# Nanobody design against RlpA-like lipoprotein

The target is RlpA-like lipoprotein from Orchesella cincta.

Target sequence: MKPILLTAFVLTISIAAVHGETGECSWYGAEGEIPQGWPTACGEGFDRFAMKAAHKTLPCGTKIRVRNLDNGKTVEVTINDRGPFTPGRIVDLTYEAFGYVEDRDRGRFPCDYEIL

Starting nanobody, numbered sequentially along the chain: EVQLVESGGGLVQPGGSLRLSCAASGFTVSDYVMAWFRQAPGKEREGVSGINSGYDSTYYADSVKGRFTISSDNAKNTVYLQMNSLRPEDTAVYYCARDGGATGGRGDLYGYDYWGKGTLVTVSS

In silico complex, binder last:
């Protein structure tokens, strides 16, 4: 039995703070903005109701937990697209995902994320 | 230098066919979402079809489904739009565009960062 190696591996996962960057989060996929099923950069069909997000560099399929720094609410999304387009923005959430953590009329909020 | 050069436009009778080509240079088309847009006189530019050839995914606007086919020849770094059963309402300037690495940018045309000059398609009897 290799208890020291397995214990160290588990502790490394538990201790390793998975820090994403800090910036602004926004949303995309308002009704009529992007056709449902339009190709994403990760080869999926866009779905404004899916728990998905765009990121400039994280691998396709990466799961992240986004935190709204103004209210502390979080949402978990999977990266399936590339972007954002605006300087200072780090994550574009789908219409659905954004609504879990902020009023869509606000358009953006200060955020960070952790890689899961 | 990124360049997109469209060709294959022209005058065609209703029910006819045309094949548009978009020759790309300065990047690899299979790394991006590539798309065809069109703009008829006095109208907003609209998306016609898109392709992510790296994942074999495609999209067609409802107005062209079953008549238009998007494809790519990645060895030639070229995207095509086969347009069949053409109608007068298909008359427009057709543009090839490259997605800048994201779809759905707010306040722009799906976040496309490079555009060709366009090729005119006229469908008239």
């Amino acid at each position: 039995m290799k208890p020291i190696l397995l214990t160290a591996f588990v502790l490394t996962i538990s201790i390793a703070a998975v820090h994403g960057e800090t910036g602004e989060c926004s949303w995309y996929g308002a009704e009529g903005e992007i056709p449902q099923g339009w190709p994403t950069a990760c080869g999926e069909g866009f779905d404004r109701f899916a728990m998905k997000a765009a990121h400039k560099t994280l691998p396709c399929g990466t799961k992240i937990r986004v935190r709204n720094l103004d209210n502390g609410k979080t949402v978990e999304v999977t990266i399936n697209d590339r972007g954002p387009f605006t300087p200072g923005r780090i994550v574009d959430l789908t219409y659905e995902a954004f609504g879990y953590v902020e009023d869509r009329d606000r358009g953006r909020f200060p955020c960070d994320y952790e890689i899961l | 230098e990124v360049q997109l050069v469209e060709s294959g436009g022209g005058l065609v009778q209703p029910g006819g066919s045309l094949r548009l080509s978009c020759a790309a240079s300065g990047f690899t088309v299979s790394d991006y979402v590539m798309a065809w847009f069109r703009q008829a006189p006095g109208k907003e530019r609209e998306g016609v079809s898109g392709i992510n050839s790296g994942y074999d995914s495609t999209y067609y606007a409802d107005s062209v489904k079953g008549r238009f086919t998007i494809s790519s020849d990645n060895a030639k770094n070229t995207v095509y739009l086969q347009m069949n059963s053409l109608r007068p309402e298909d008359t427009a300037v057709y543009y090839c565009a490259r997605d800048g690495g994201a779809t759905g940018g707010r306040g722009d045309l799906y976040g496309y960062d490079y555009w060709g000059k366009g090729t005119l398609v006229t469908v008239s009897s």

All structures here are computed models, so every effect on binding is a prediction and not a measurement.

## CDR3 and CDR1 near target R82, E33 and W38

The first variant is G101S+D108E. Binder G101 only grazes target R82, and binder D108 has no steady partner. The pair ranks lower than the starting design, which remains the running best. The complex cannot be modeled with confidence, so there are no new contacts to read. The loop may need glycine's flexibility at 101, but either swap could be responsible.

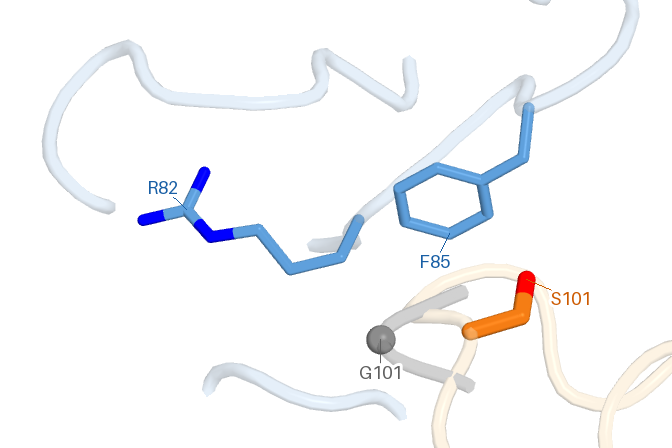
G101S near target R82 and F85, with the old side chain in gray, the new one in orange and target residues in blue. The close-ups each come from a single predicted structure, whose polar contacts are dashed; the description keeps to bonds found in a majority of the models.

Y110Q replaces a binder tyrosine that lies against target I34, P35 and W38. Predicted binding is essentially unchanged, and the swap is not kept. Glutamine merely brushes target E33, while binder V33 picks up target T40 and binder Y112 settles against target W38. These gains may offset the loss of the ring.

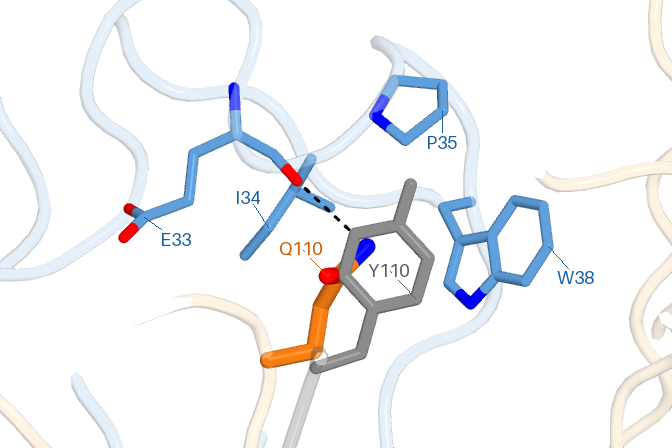
Y110Q with target E33, I34, P35 and W38.

In A35M+G107L, the binder alanine rests on target W38 and the glycine lightly touches target E33. This variant is expected to be a much weaker binder and is dropped. No reliable pose emerges. Both swaps add bulk where there may be little room, though their effects cannot be separated.

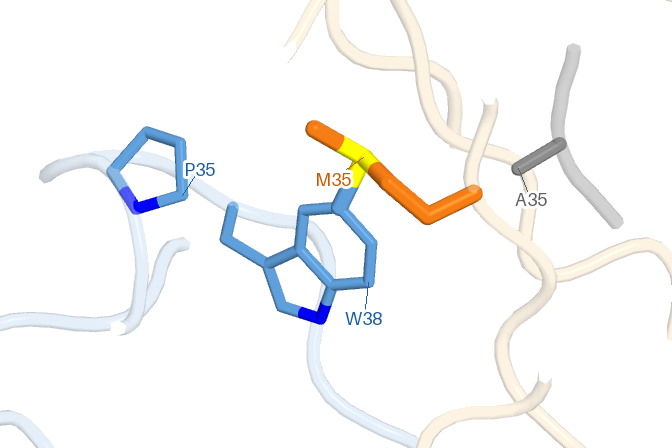
A35M beside target P35 and W38.

G105L changes a binder glycine in faint contact with target E33. The predicted effect is positive, and this variant becomes the running best. Leucine still skims E33 and now reaches target T86 and R89 too. Such light contacts explain little, but the side chain may cover some surface or restrain a glycine-rich loop.

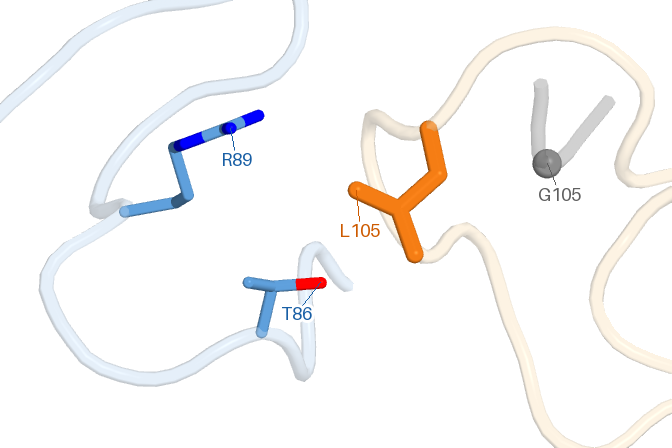
G105L near target T86 and R89, with the old binder laid onto the new pose.

L109Y swaps a binder leucine at the fringe of target E33 and I34. It ranks about level with the running best, so leucine stays. Tyrosine sits more firmly against I34, but that extra contact apparently adds little.

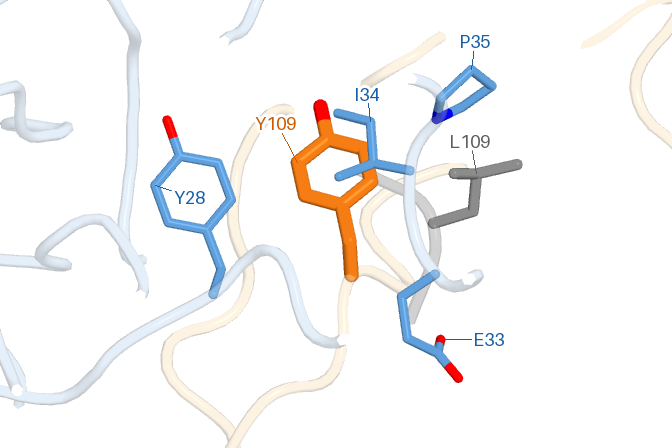
L109Y among target Y28, E33, I34 and P35.

## CDR2 at target C42 and G43

Y55H alters the binder ring that covers target C42 and G43. The swap is predicted to impair binding and is set aside. Histidine keeps both contacts and adds a hydrogen bond to the C42 backbone. Glycine leaves the backbone exposed, offering a flat surface that the larger tyrosine ring may cover better. A new hydrogen bond also has to repay the cost of displacing water.

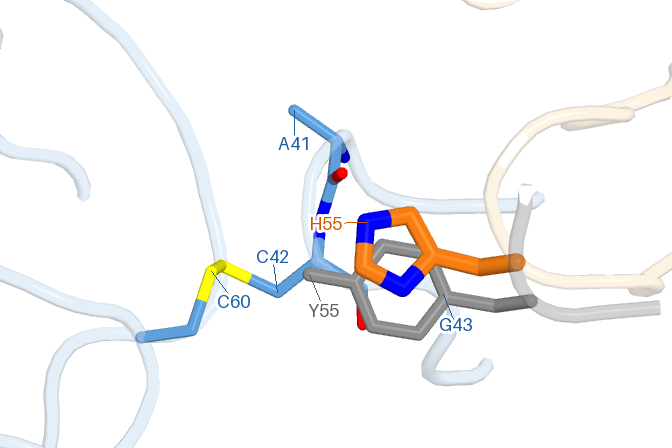
Y55H against target A41, C42, G43 and C60.

Y55R replaces the same tyrosine, again over target C42 and G43. It ranks far lower, and tyrosine is retained. The model finds no convincing placement for this nanobody. Together with the histidine result, this suggests that the patch prefers a broad aromatic face to a smaller polar ring or a flexible, charged chain.

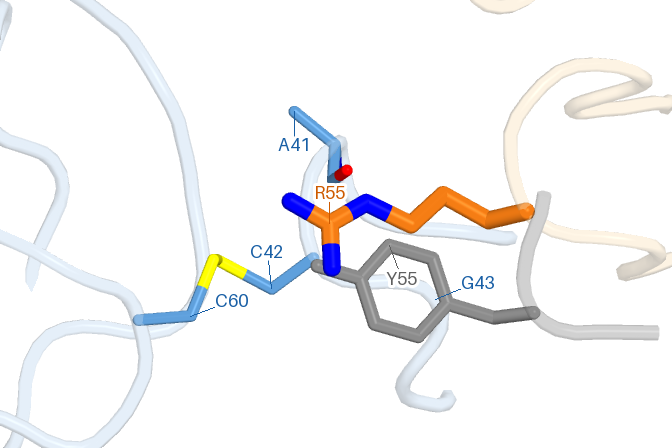
Y55R with target A41, C42, G43 and C60.

## CDR3 along target F85 to D92

G100L changes a binder glycine that makes only glancing contact with target F85. It is expected to enhance affinity and joins G105L in the running best. Leucine now nestles against the phenylalanine, probably burying exposed hydrophobic surface. Elsewhere, binder V33 meets target W38, binder D99 hydrogen-bonds to that tryptophan, and binder L109 contacts target Y28, so the benefit may extend beyond one side chain.

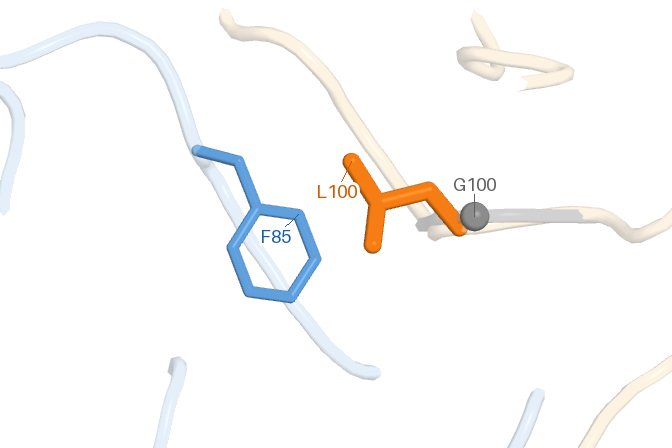
G100L beside target F85.

G104F replaces a binder glycine whose backbone hydrogen-bonds to target R89 and D92. The predicted effect is negative, so glycine stays. Phenylalanine loses those bonds and only grazes target E33. The backbone bonds from binder A102 to target F85 and from binder T103 to target T86 also vanish, as does the contact of binder L109 with target Y28, although binder Y59 gains target G37. The ring likely pushes a close-fitting stretch of loop out of position.

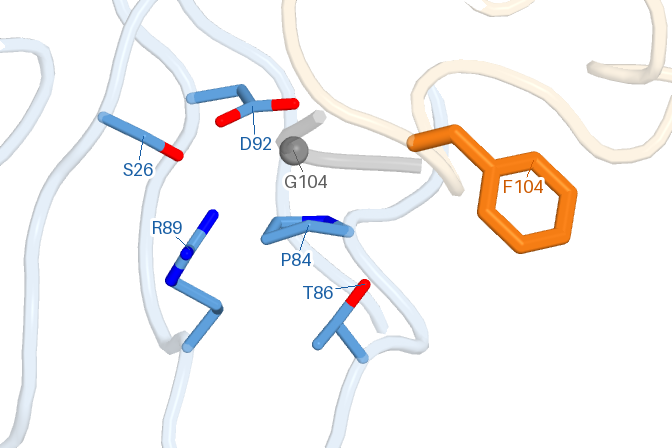
G104F with target S26, P84, T86, R89 and D92.

## Around target P39 and D81

S57N+D99R changes two loops at once. Binder S57 lightly touches target P39 and G43, and binder D99 hydrogen-bonds to target W38. The pair is predicted to improve binding, and both swaps enter the running best. Asparagine fits more closely against P39 and G43, while arginine trades the W38 bond for a salt bridge with target D81.

Other contacts shift too. Binder V33 moves from target W38 to T40, binder Y59 gains target G37, and binder Y110 gains target E33. Binder T103 loses its backbone-to-backbone bond with target T86, and binder L109 leaves target Y28. Placing a positive charge near an aspartate is a plausible benefit, as is the closer fit at 57, but neither swap is tested alone.

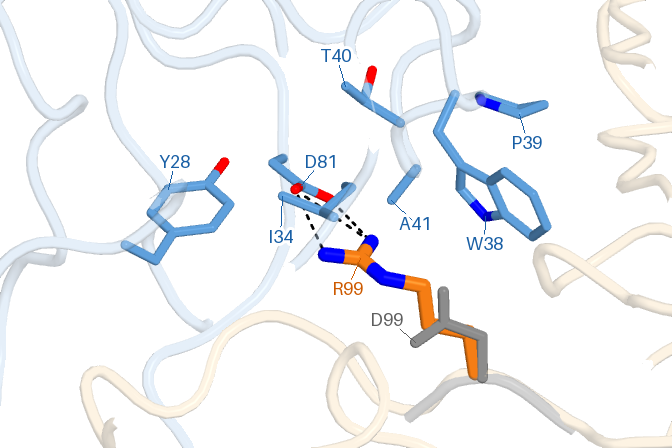
D99R with target D81 and nearby Y28, I34, W38, P39, T40 and A41.

V33I enlarges a binder valine that sits on target P39 and T40. The variant ranks lower and is not carried forward. Isoleucine touches the same residues, so the contacts do not explain the drop. Valine may already fill the available space.

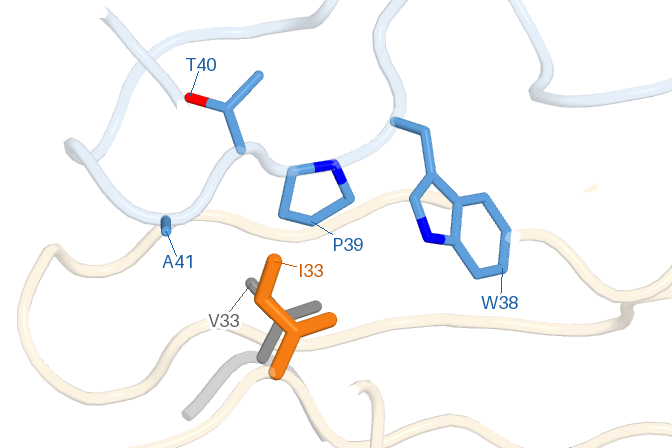
V33I against target W38, P39, T40 and A41.

## CDR3 side chains facing target F85 and E33

L100P replaces the binder leucine resting on target F85. It is expected to reduce affinity sharply, and leucine is kept. Proline still contacts F85, and binder T103 even regains its backbone-to-backbone bond with target T86. The cause may lie within the loop, since proline restricts backbone angles and has no amide hydrogen to donate.

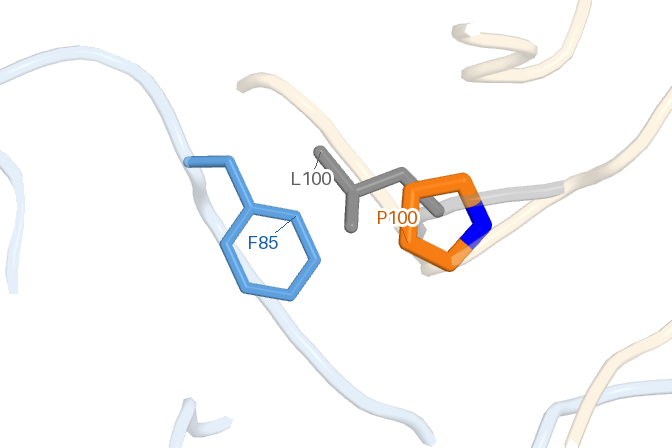
L100P next to target F85.

L100I+R106S changes that leucine on target F85 along with a well-connected binder arginine. R106 lies against target W27 and A30, hydrogen-bonds to the W27 backbone and forms a salt bridge with target E33. The result is expected to be a far weaker binder, and neither swap is adopted. Isoleucine maintains contact with F85, but serine finds no steady partner. Binder G107 also loses its backbone bond to target E33, and binder Y110 leaves target P35. Losing the arginine is the likelier cause, although the different branching of isoleucine could contribute.

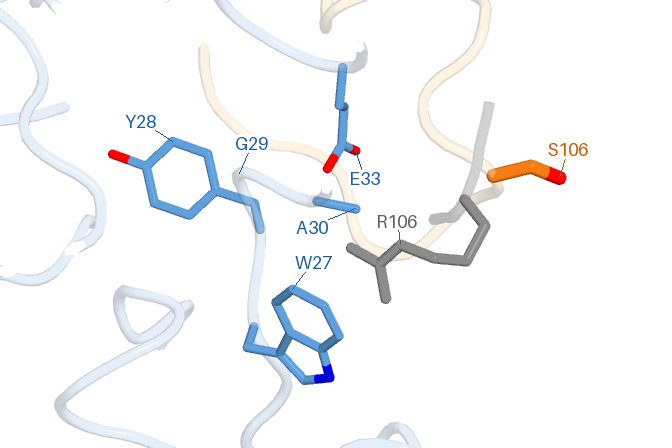
R106S with target W27, Y28, G29, A30 and E33.

L105S shortens the binder leucine that skims target E33, T86 and R89. It is predicted to impair binding, so the running best stands. Serine keeps only a faint contact with E33. Next door, binder R106 loses its bond to the target W27 backbone and its salt bridge with E33, and binder G107 loses its bond to E33. Leucine ranks above both glycine and serine here, perhaps because its bulk helps position its neighbors.

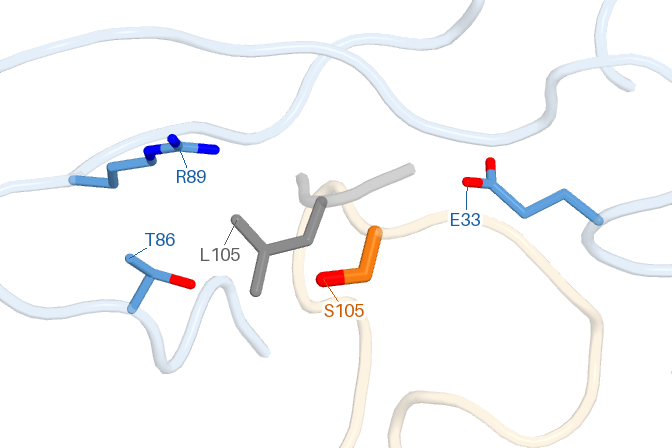
L105S near target E33, T86 and R89.

## CDR2 over target G37 to P39

Y59V replaces a binder tyrosine spanning target G37, W38 and P39. This variant ranks lower and is discarded. Valine reaches W38 and P39 but not G37, and binder A35 loses contact with W38, while binder T103 recovers its backbone-to-backbone bond with target T86. A short side chain probably covers this ridge less well than a ring.

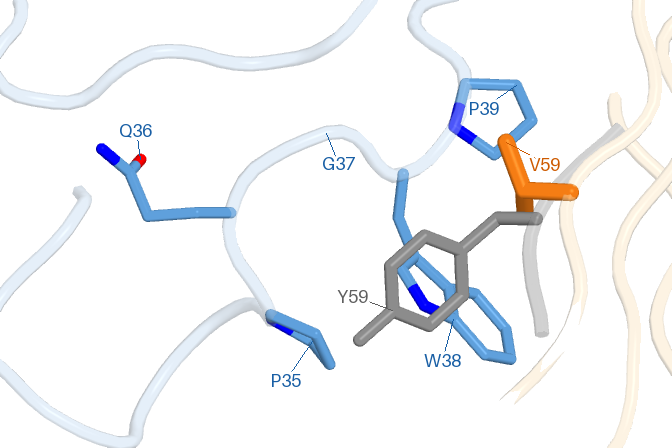
Y59V along target P35, Q36, G37, W38 and P39.

## The resulting design

The best design overall carries S57N+D99R+G100L+G105L. It ranks far higher than the starting nanobody, and its interface is modeled with confidence.

Final sequence: EVQLVESGGGLVQPGGSLRLSCAASGFTVSDYVMAWFRQAPGKEREGVSGINSGYDNTYYADSVKGRFTISSDNAKNTVYLQMNSLRPEDTAVYYCARRLGATGLRGDLYGYDYWGKGTLVTVSS

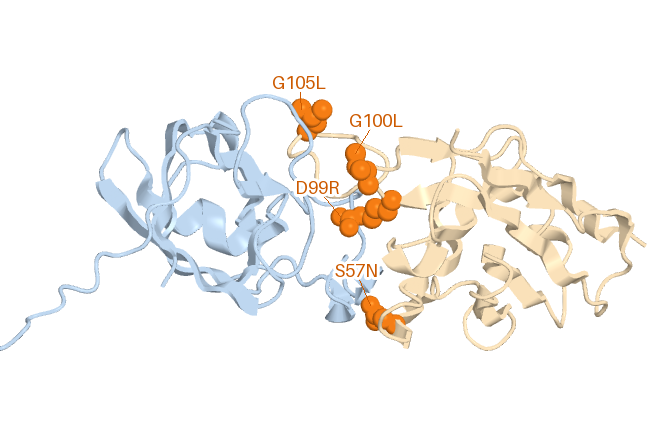
The final complex, with the target in pale blue, the binder in pale orange and side chains that differ from the start as orange spheres.

## What this target wants

Along target G37 to G43, the predictions favor broad tyrosine rings at binder 55 and 59 and a compact valine at 33. In the model, binder A35 and Y112 flank target W38, and binder N52 hydrogen-bonds to the backbone of target T40 and A41. Binder N57 and R99, the latter paired with target D81, are favored as a combination.

In CDR3, the predictions favor leucine at 100 against target F85, leucine at 105, and probably arginine at 106 for target W27 and E33. Binder residues 102 to 104 lie close enough to make backbone hydrogen bonds with target R82, F85, T86, R89 and D92, a fit that appears to suit glycine at 104. Binder positions 109 and 110 each tolerate the swap tried.

The predictions argue against a bulky ring at 104, proline at 100, serine at 105, isoleucine at 33, valine at 59, and histidine or arginine at 55. A35M+G107L and G101S+D108E are disfavored as pairs. Extra contacts alone are a poor guide, since a variant can gain a hydrogen bond and still rank lower.